The surface in question is a helix flanked by a beta strand, on an archaeal Mrr domain-containing protein of the type IV restriction endonuclease family. A 94-residue minibinder covers it, pairing a strand with the target's strand and resting helices against the target's helix. The structures are predicted, and every verdict comes from a calculation, with no affinity ever measured.

Here is the target: MSEAFLKRAIKRYFEGLGFKVSLKRIRLGNSEIDGEATSQNGTKIALEIKSYNDDIVRGLGQLCEALAFGYDKAFLVTTIRKAKKIDQTTFKHYGWKLI

And here is the starting binder: NNFLNGGGGNNYGLDRKDKSPASLPYQVKKILEFYKKEEKKVKDPKKRRKMKKLYYKYRDKLARVWLKVKDLKEKARRMDKLVAEFKKKLLAIM

Here is the predicted structure of the unmutated complex.
């Protein structure tokens, strides 16, 4: 599963909801994220894109740092197979969205 | 959805306002802020590198507990323990 496919899918998803999407890497101090989605009223969503072979744990850490740097929400964008490995009770409790 | 809701509502993803002791963003913020505060006191580049490595190690440990542990009380307990361990080990480097 290519990163490019996931990027196209997430861009289409958020643009369909009216967000402005940037999928260029964004530096956050000593860390970075794969992109962001910004609403017209200024809500900023951090995006981390993890393909089949990527480490979800590192991605979650990077997203948590993004929230500490002022992002309002953070989404882990991954394949359906990887998403099924994540505890669904945890997702419901914290409002994670799997795409 | 929730773009105009300043207090909560049906938020999806990790939320910066979640301050539950079982919240991964909340616990990561605690070690990040502690690390950045103590890092300012240290000029030795070898010690700064060790402190940085320790921070990333514990950030990832918190994420693993959050993913693996289902019970909210046990999740919070284990993450609090990791934060305390991190602080002790970070100070020992200094």
């Amino acid at each position: 599963m290519s990163e490019a496919f996931l990027k196209r899918a997430i861009k289409r998803y958020f643009e369909g909801l009216g967000f402005k999407v940037s999928l260029k890497r964004i530096r956050l101090g000593n860390s970075e994220i794969d992109g962001e989605a910004t609403s017209q009223n200024g809500t900023k969503i951090a995006l981390e894109i993890k393909s089949y072979n990527d480490d979800i744990v590192r991605g979650l850490g990077q997203l948590c740092e993004a929230l500490a740097f002022g992002y309002d929400k953070a989404f882990l964008v991954t394949t359906i197979r990887k998403a099924k490995k994540i505890d669904q009770t945890t997702f419901k409790h914290y409002g994670w969205k799997l795409i | 959805n929730n773009f105009l809701n300043g207090g909560g509502g049906n938020n999806y993803g990790l939320d910066r306002k979640d301050k539950s002791p079982a919240s991964l963003p909340y616990q990561v913020k605690k070690i990040l802020e502690f690390y950045k505060k103590e890092e300012k006191k240290v000029k030795d580049p070898k010690k700064r590198r060790k402190m940085k490595k320790l921070y990333y190690k514990y950030r990832d440990k918190l994420a693993r507990v959050w993913l693996k542990v289902k019970d909210l009380k046990e999740k919070a307990r284990r993450m609090d323990k990791l934060v305390a361990e991190f602080k002790k080990k970070l100070l020992a480097i200094m």

Each mutant carries one substitution in the binder and is compared with the template, our best design up to that point.

We begin with Ala63Tyr, in the binder's second helix, where alanine rests against the target's Val57 and Leu60. The modelled interface deteriorates sharply. The complex can no longer be placed reliably, perhaps because the ring has no room between the helices.

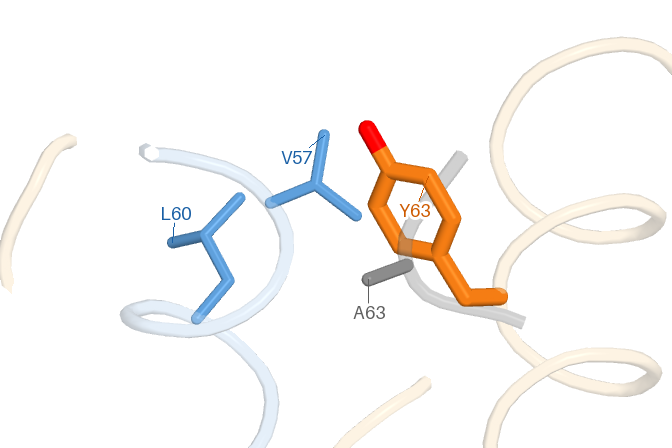
Ala63Tyr beside target Val57 and Leu60, with the old side chain gray, the new one orange and target residues blue. Only one of the repeated predictions is pictured each time, with dashes for its possible hydrogen bonds; a bond that most other predictions lack is treated as absent in the text.

Asn11Gly removes a side chain from the binder's strand that only grazes target Lys73 and Gly95. The calculation favors it, and this mutant becomes the template. The binder shifts, leaving the glycine near target Leu76 and Val77, while binder Asn10 gains a backbone hydrogen bond with target Thr78 and binder Phe3 meets target Ala9. Some packing is lost elsewhere, but glycine's flexibility may let the strands pair further along.

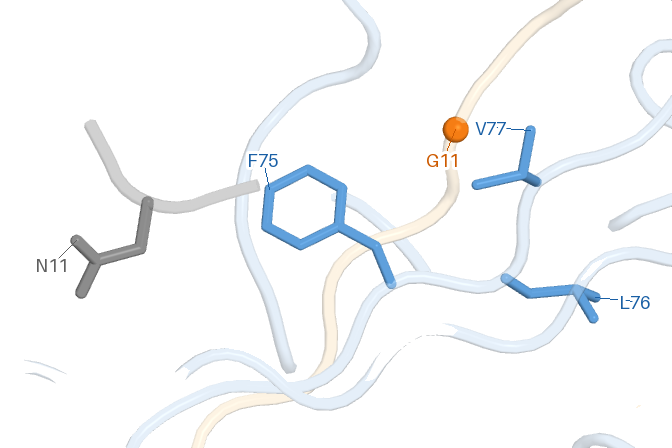
Asn11Gly near target Phe75, Leu76 and Val77, with the old binder superimposed on the new pose.

Ala63Phe returns to the alanine, which now contacts target Val57. It is strongly disfavored. Again no dependable pose emerges, so tyrosine's hydroxyl is unlikely to explain the earlier result.

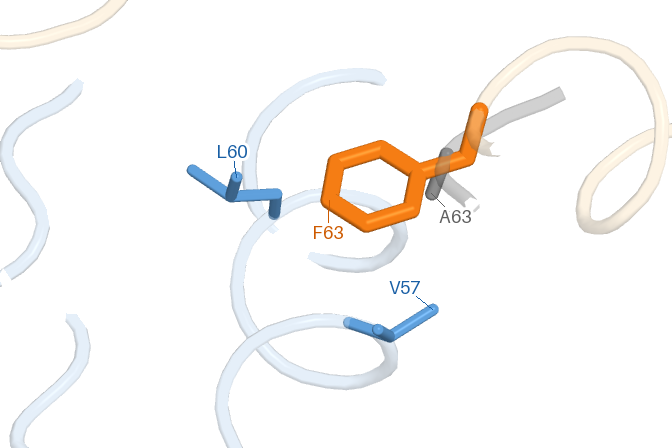
Ala63Phe with target Val57 and Leu60.

Ala63Met offers a flexible chain at that same contact with Val57. Here too the modelled interface deteriorates badly, and the binder's placement is uncertain. Taken together, these mutants suggest a space too tight for large side chains, aromatic or otherwise.

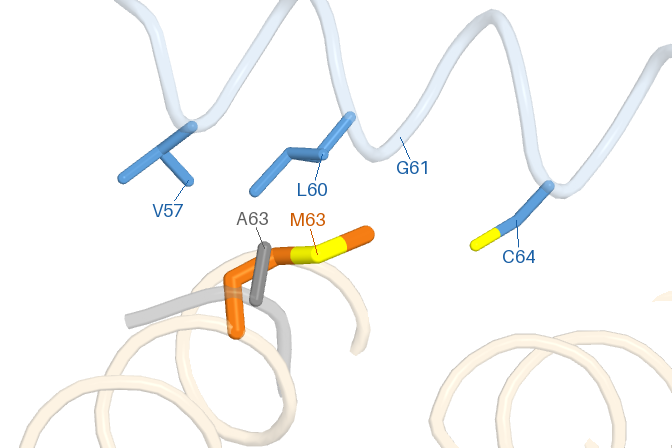
Ala63Met with target Val57, Leu60, Gly61 and Cys64.

In the binder's first helix, Val28Trp replaces a valine lying against target Cys64. The calculation comes down heavily against it. Tryptophan reaches Glu65 and Ala68 as well as Cys64, but binder Phe3 and Tyr12 lose contacts, so its bulk may disturb the fit farther away.

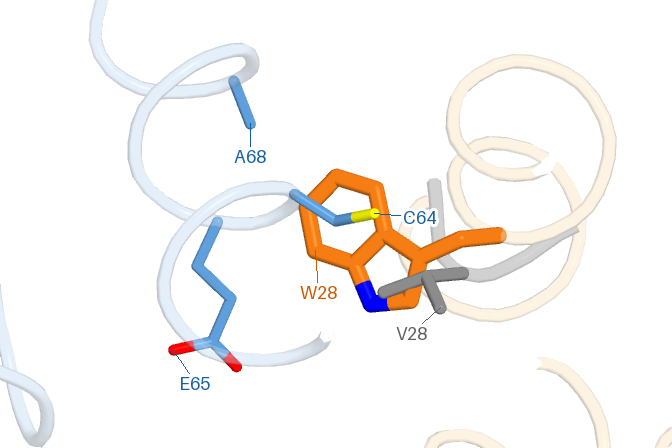
Val28Trp with target Cys64, Glu65 and Ala68.

Tyr56Ile changes a second-helix tyrosine that hydrogen-bonds to the backbone of target Asn30. The modelled interface deteriorates. Isoleucine makes no lasting contact with the target, probably because it is shorter and has no hydroxyl to offer.

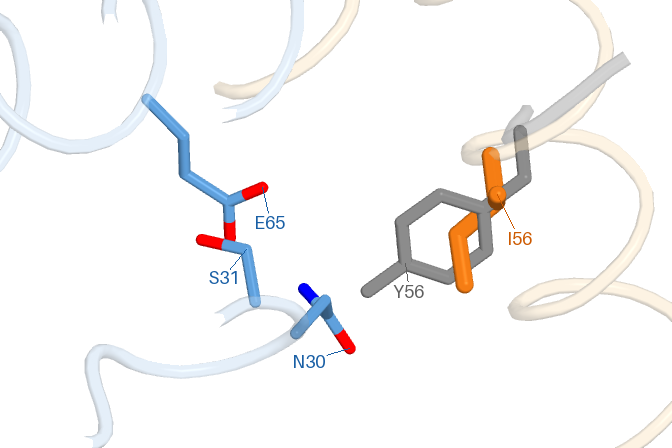
Tyr56Ile with target Asn30, Ser31 and Glu65.

One turn along, Asp60Ala trims an aspartate that sits against target Val57. The modelled interface improves, and the template now carries both Gly11 and Ala60. Alanine hardly reaches the valine, while binder Asn10 picks up target Ile80 and binder Tyr12 gives up target Ala83 and Gln88. The benefit plausibly comes from taking a charge off a hydrophobic surface.

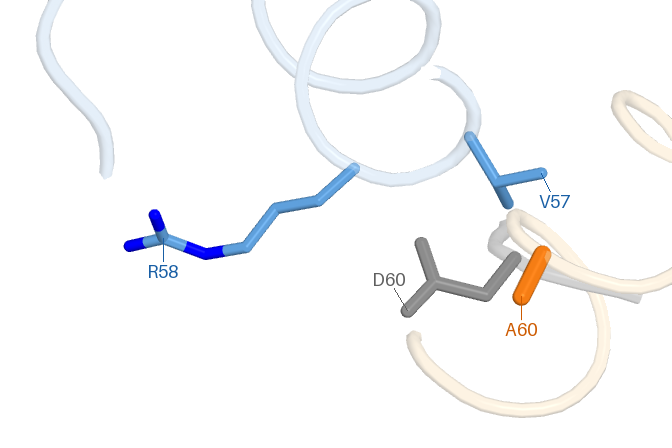
Asp60Ala with target Val57 and Arg58.

Back on the strand, Gly13Val adds a side chain where glycine only brushes the target around Ala74 and Phe75. The calculation is essentially indifferent, and we keep the glycine. Valine does lean on Phe75, but that contact apparently adds little.

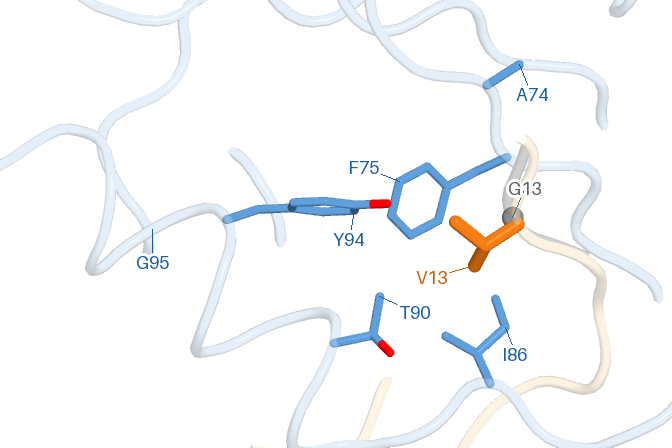
Gly13Val with target Ala74, Phe75, Ile86, Thr90, Tyr94 and Gly95.

Next door, Leu14Phe alters a residue whose backbone hydrogen-bonds with target Ala74. This mutant is disfavored. The bond survives and the ring meets target Leu60, Leu63, Cys64 and Leu67, yet the binder moves and its Asn10 lets go of Thr78 and Ile80. Making room for the ring may cost more than the packing returns.

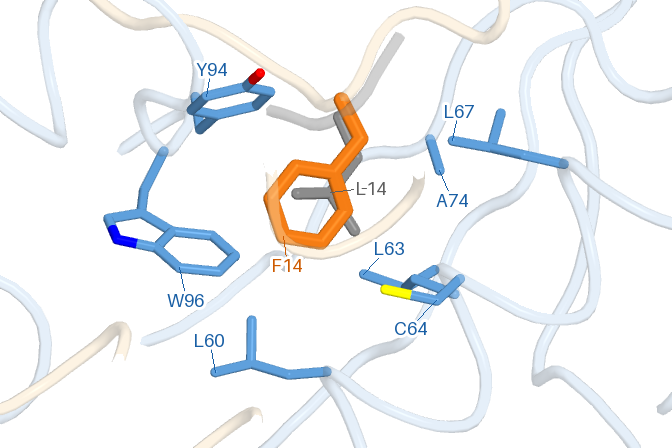
Leu14Phe with target Leu60, Leu63, Cys64, Leu67 and Ala74.

With Leu14Tyr, at the same backbone link to Ala74, the modelled interface also deteriorates. Tyrosine keeps the link and touches target Leu67, but the pose shifts. Both rings cost binder Phe3 its contact with target Ala9, which suggests that aromatic bulk here displaces the binder.

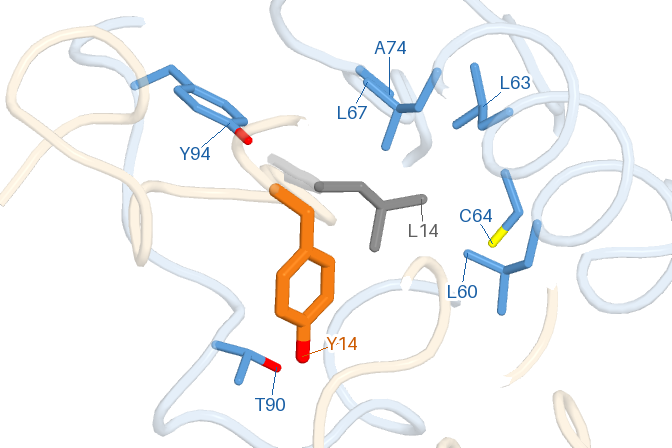
Leu14Tyr with target Leu60, Leu63, Cys64, Leu67 and Ala74.

Gly11Trp revisits the glycine, which skims the target around Leu76, Val77 and Thr78. The calculation strongly disfavors it. Tryptophan spreads over a patch including target Ile10, Tyr13, Phe75 and Val77, while the binder repositions and its Asn10 leaves Ile80. As with asparagine, a side chain here seems to interfere with how the strand settles.

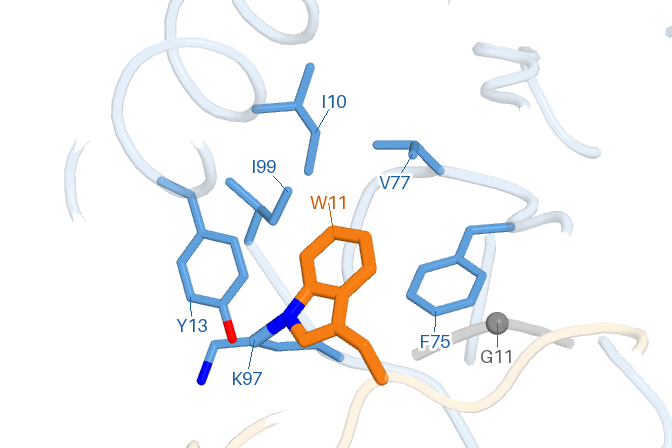
Gly11Trp with target Ile10, Tyr13, Phe75 and Val77, the old binder overlaid on the new pose.

Arg59Tyr takes us to a second-helix arginine that lies over target Gly61 and forms a salt bridge with Glu65. We see a steep deterioration in the modelled interface. Tyrosine still covers Gly61, but the salt bridge is gone and the pose changes. That charge pair probably helps hold the helices in position.

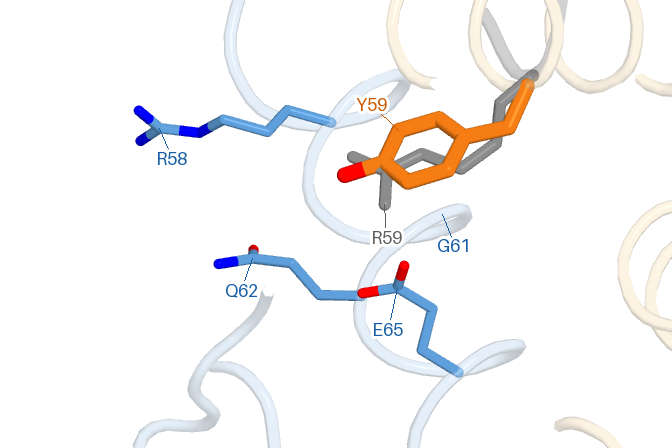
Arg59Tyr with target Arg58, Gly61, Gln62 and Glu65.

Pro25Ile replaces a first-helix proline nestled against target Cys64 and Leu67. It is heavily disfavored. Isoleucine touches the same residues, although the binder shifts and its Phe3 leaves Ala9. The local contacts do not explain so large a loss; proline's compact, rigid ring may be what matters.

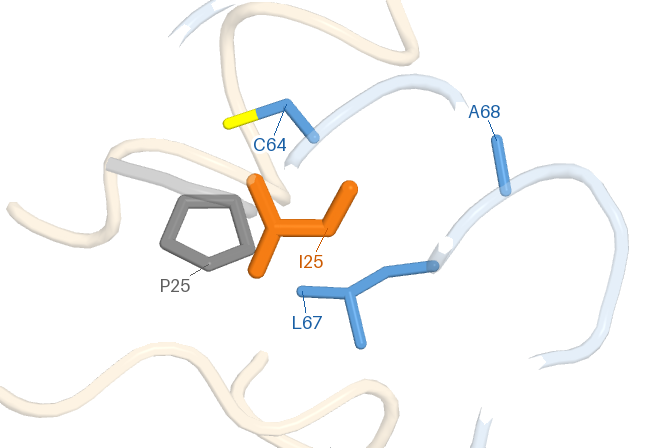
Pro25Ile with target Cys64, Leu67 and Ala68.

Trp66Leu shrinks a second-helix residue that spans target Leu60 and Thr90. The modelled interface deteriorates greatly. Leucine retains Thr90 but loses Leu60, suggesting that the broad indole is needed to bridge them.

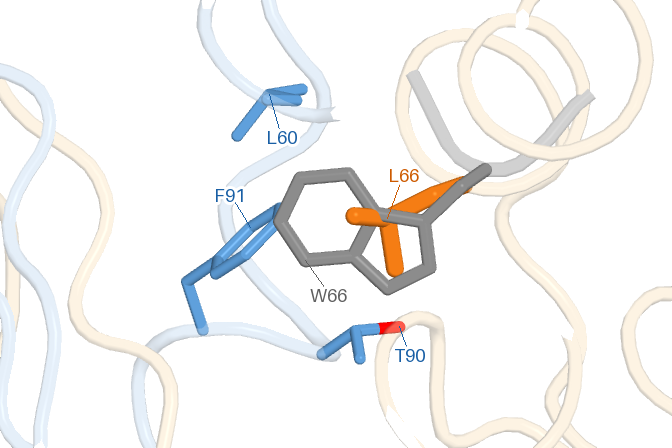
Trp66Leu with target Leu60, Thr90 and Phe91.

Gly13Arg puts a long, charged chain at the glycine lying loosely by target Ala74 and Phe75. The modelled interface holds about level, so the template stays. In a shifted pose, arginine rests on Phe75 and its backbone bonds with target Tyr94. With valine also neutral, this position appears tolerant.

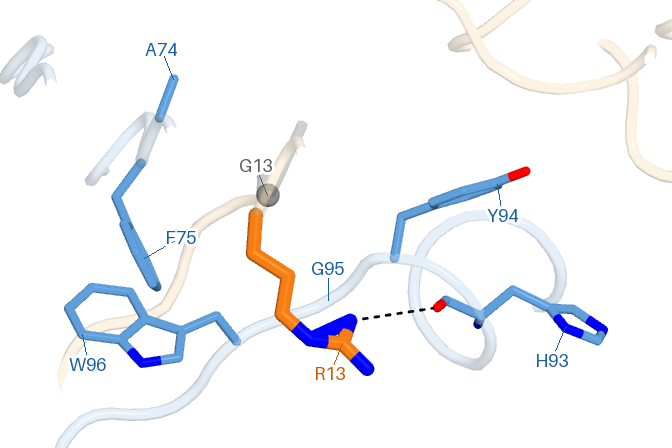
Gly13Arg with target Ala74, Phe75, His93, Tyr94, Gly95 and Trp96.

Pro25Lys brings a charge to the proline's seat on target Cys64 and Leu67. By the calculation, it is strongly disfavored. Lysine keeps only Leu67, the binder moves, and its Asn10 loses Thr78 and Ile80. Since hydrophobic isoleucine also fares badly, losing proline's shape is a likelier explanation than charge alone.

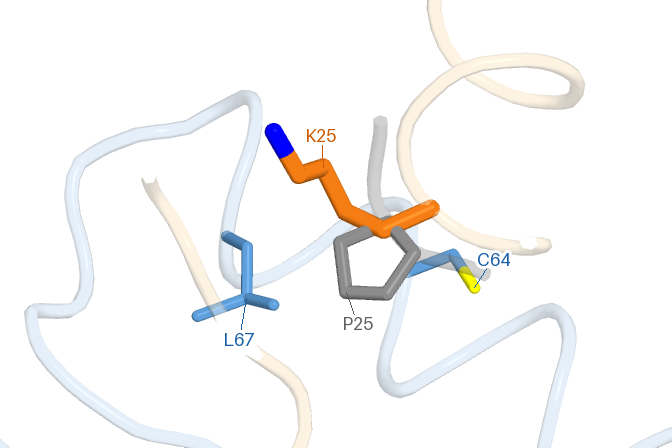
Pro25Lys with target Cys64 and Leu67.

Tyr12Gln changes a strand residue that contacts target Leu60, Leu76 and Ile86 and pairs with Leu76 through its backbone. The modelled interface deteriorates. In the altered pose, glutamine merely grazes target Lys73, Phe75 and Gly95, and the pairing is lost. The ring presumably anchors the strand in that hydrophobic cluster.

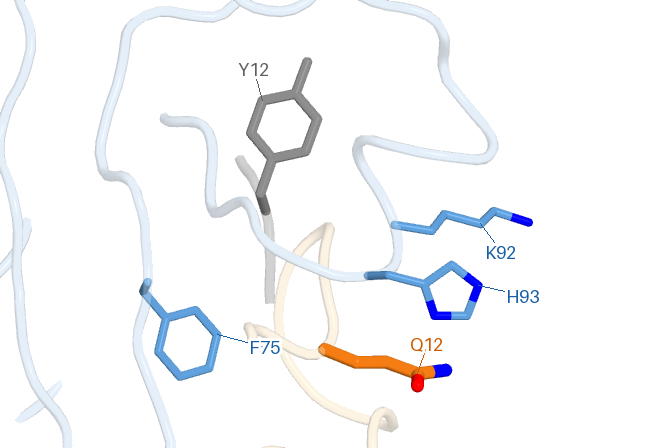
Tyr12Gln with target Phe75, Lys92 and His93, the old binder superimposed on the new pose.

Leu24Val shortens a first-helix leucine that presses on target Leu60 and Cys64. This substitution is sharply disfavored. Valine reaches both, but the binder shifts and its Asn10 and Tyr12 lose their backbone bonds to the target. Perhaps leucine's length sets the spacing that allows the strands to pair.

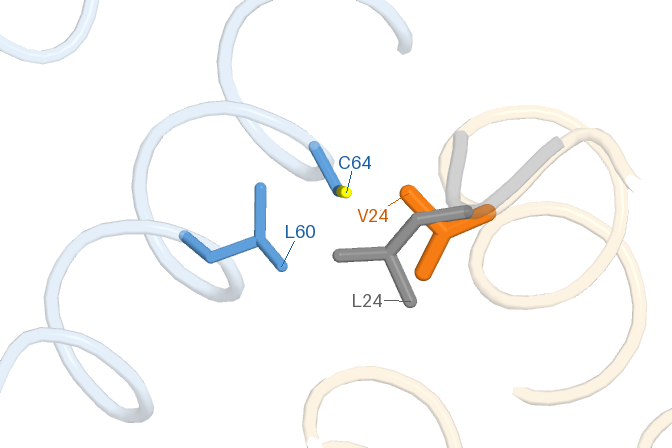
Leu24Val with target Leu60 and Cys64.

The best design therefore combines Asn11Gly and Asp60Ala. Its interface is confidently predicted and is strongly favored over the starting one.

Its sequence is: NNFLNGGGGNGYGLDRKDKSPASLPYQVKKILEFYKKEEKKVKDPKKRRKMKKLYYKYRAKLARVWLKVKDLKEKARRMDKLVAEFKKKLLAIM

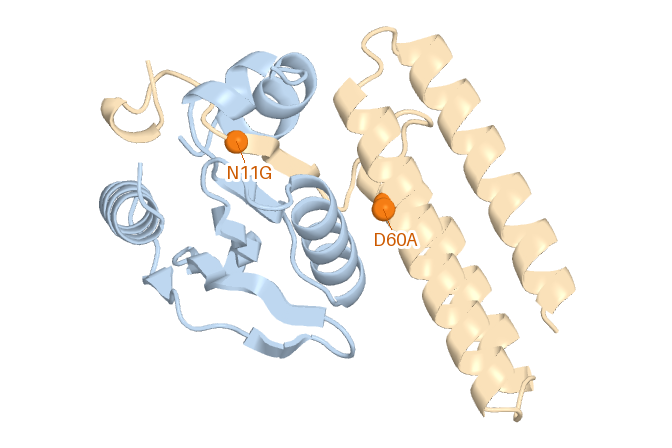
The final complex, with the target pale blue, the binder pale orange and the substituted positions as orange spheres.

So what does this target want? Along its strand, the predictions favor backbone pairing, from binder Asn10, Tyr12 and Leu14 to target Thr78, Leu76 and Ala74. They prefer glycine at binder position 11, an aromatic ring at 12 and leucine over aromatics at 14, while 13 is permissive. Binder Asp15 and Arg16 add salt bridges to target Lys73 and Asp72, though neither is tested here.

On the target's helix, they favor closely fitted hydrophobic side chains: binder Leu24, Pro25 and Val28 around Cys64, and Trp66 on Leu60. Facing target Val57, alanine is preferred at binder positions 60 and 63. At the polar edge, Arg59 supplies a positive partner for target Glu65, and tyrosine is preferred to isoleucine at binder position 56.

The predictions argue against an acid beside target Val57, against shrinking binder Leu24 or Trp66, and against bulk at binder positions 11, 28 and 63. Extra contacts at one residue count for little if the rest of the binder is pushed out of place.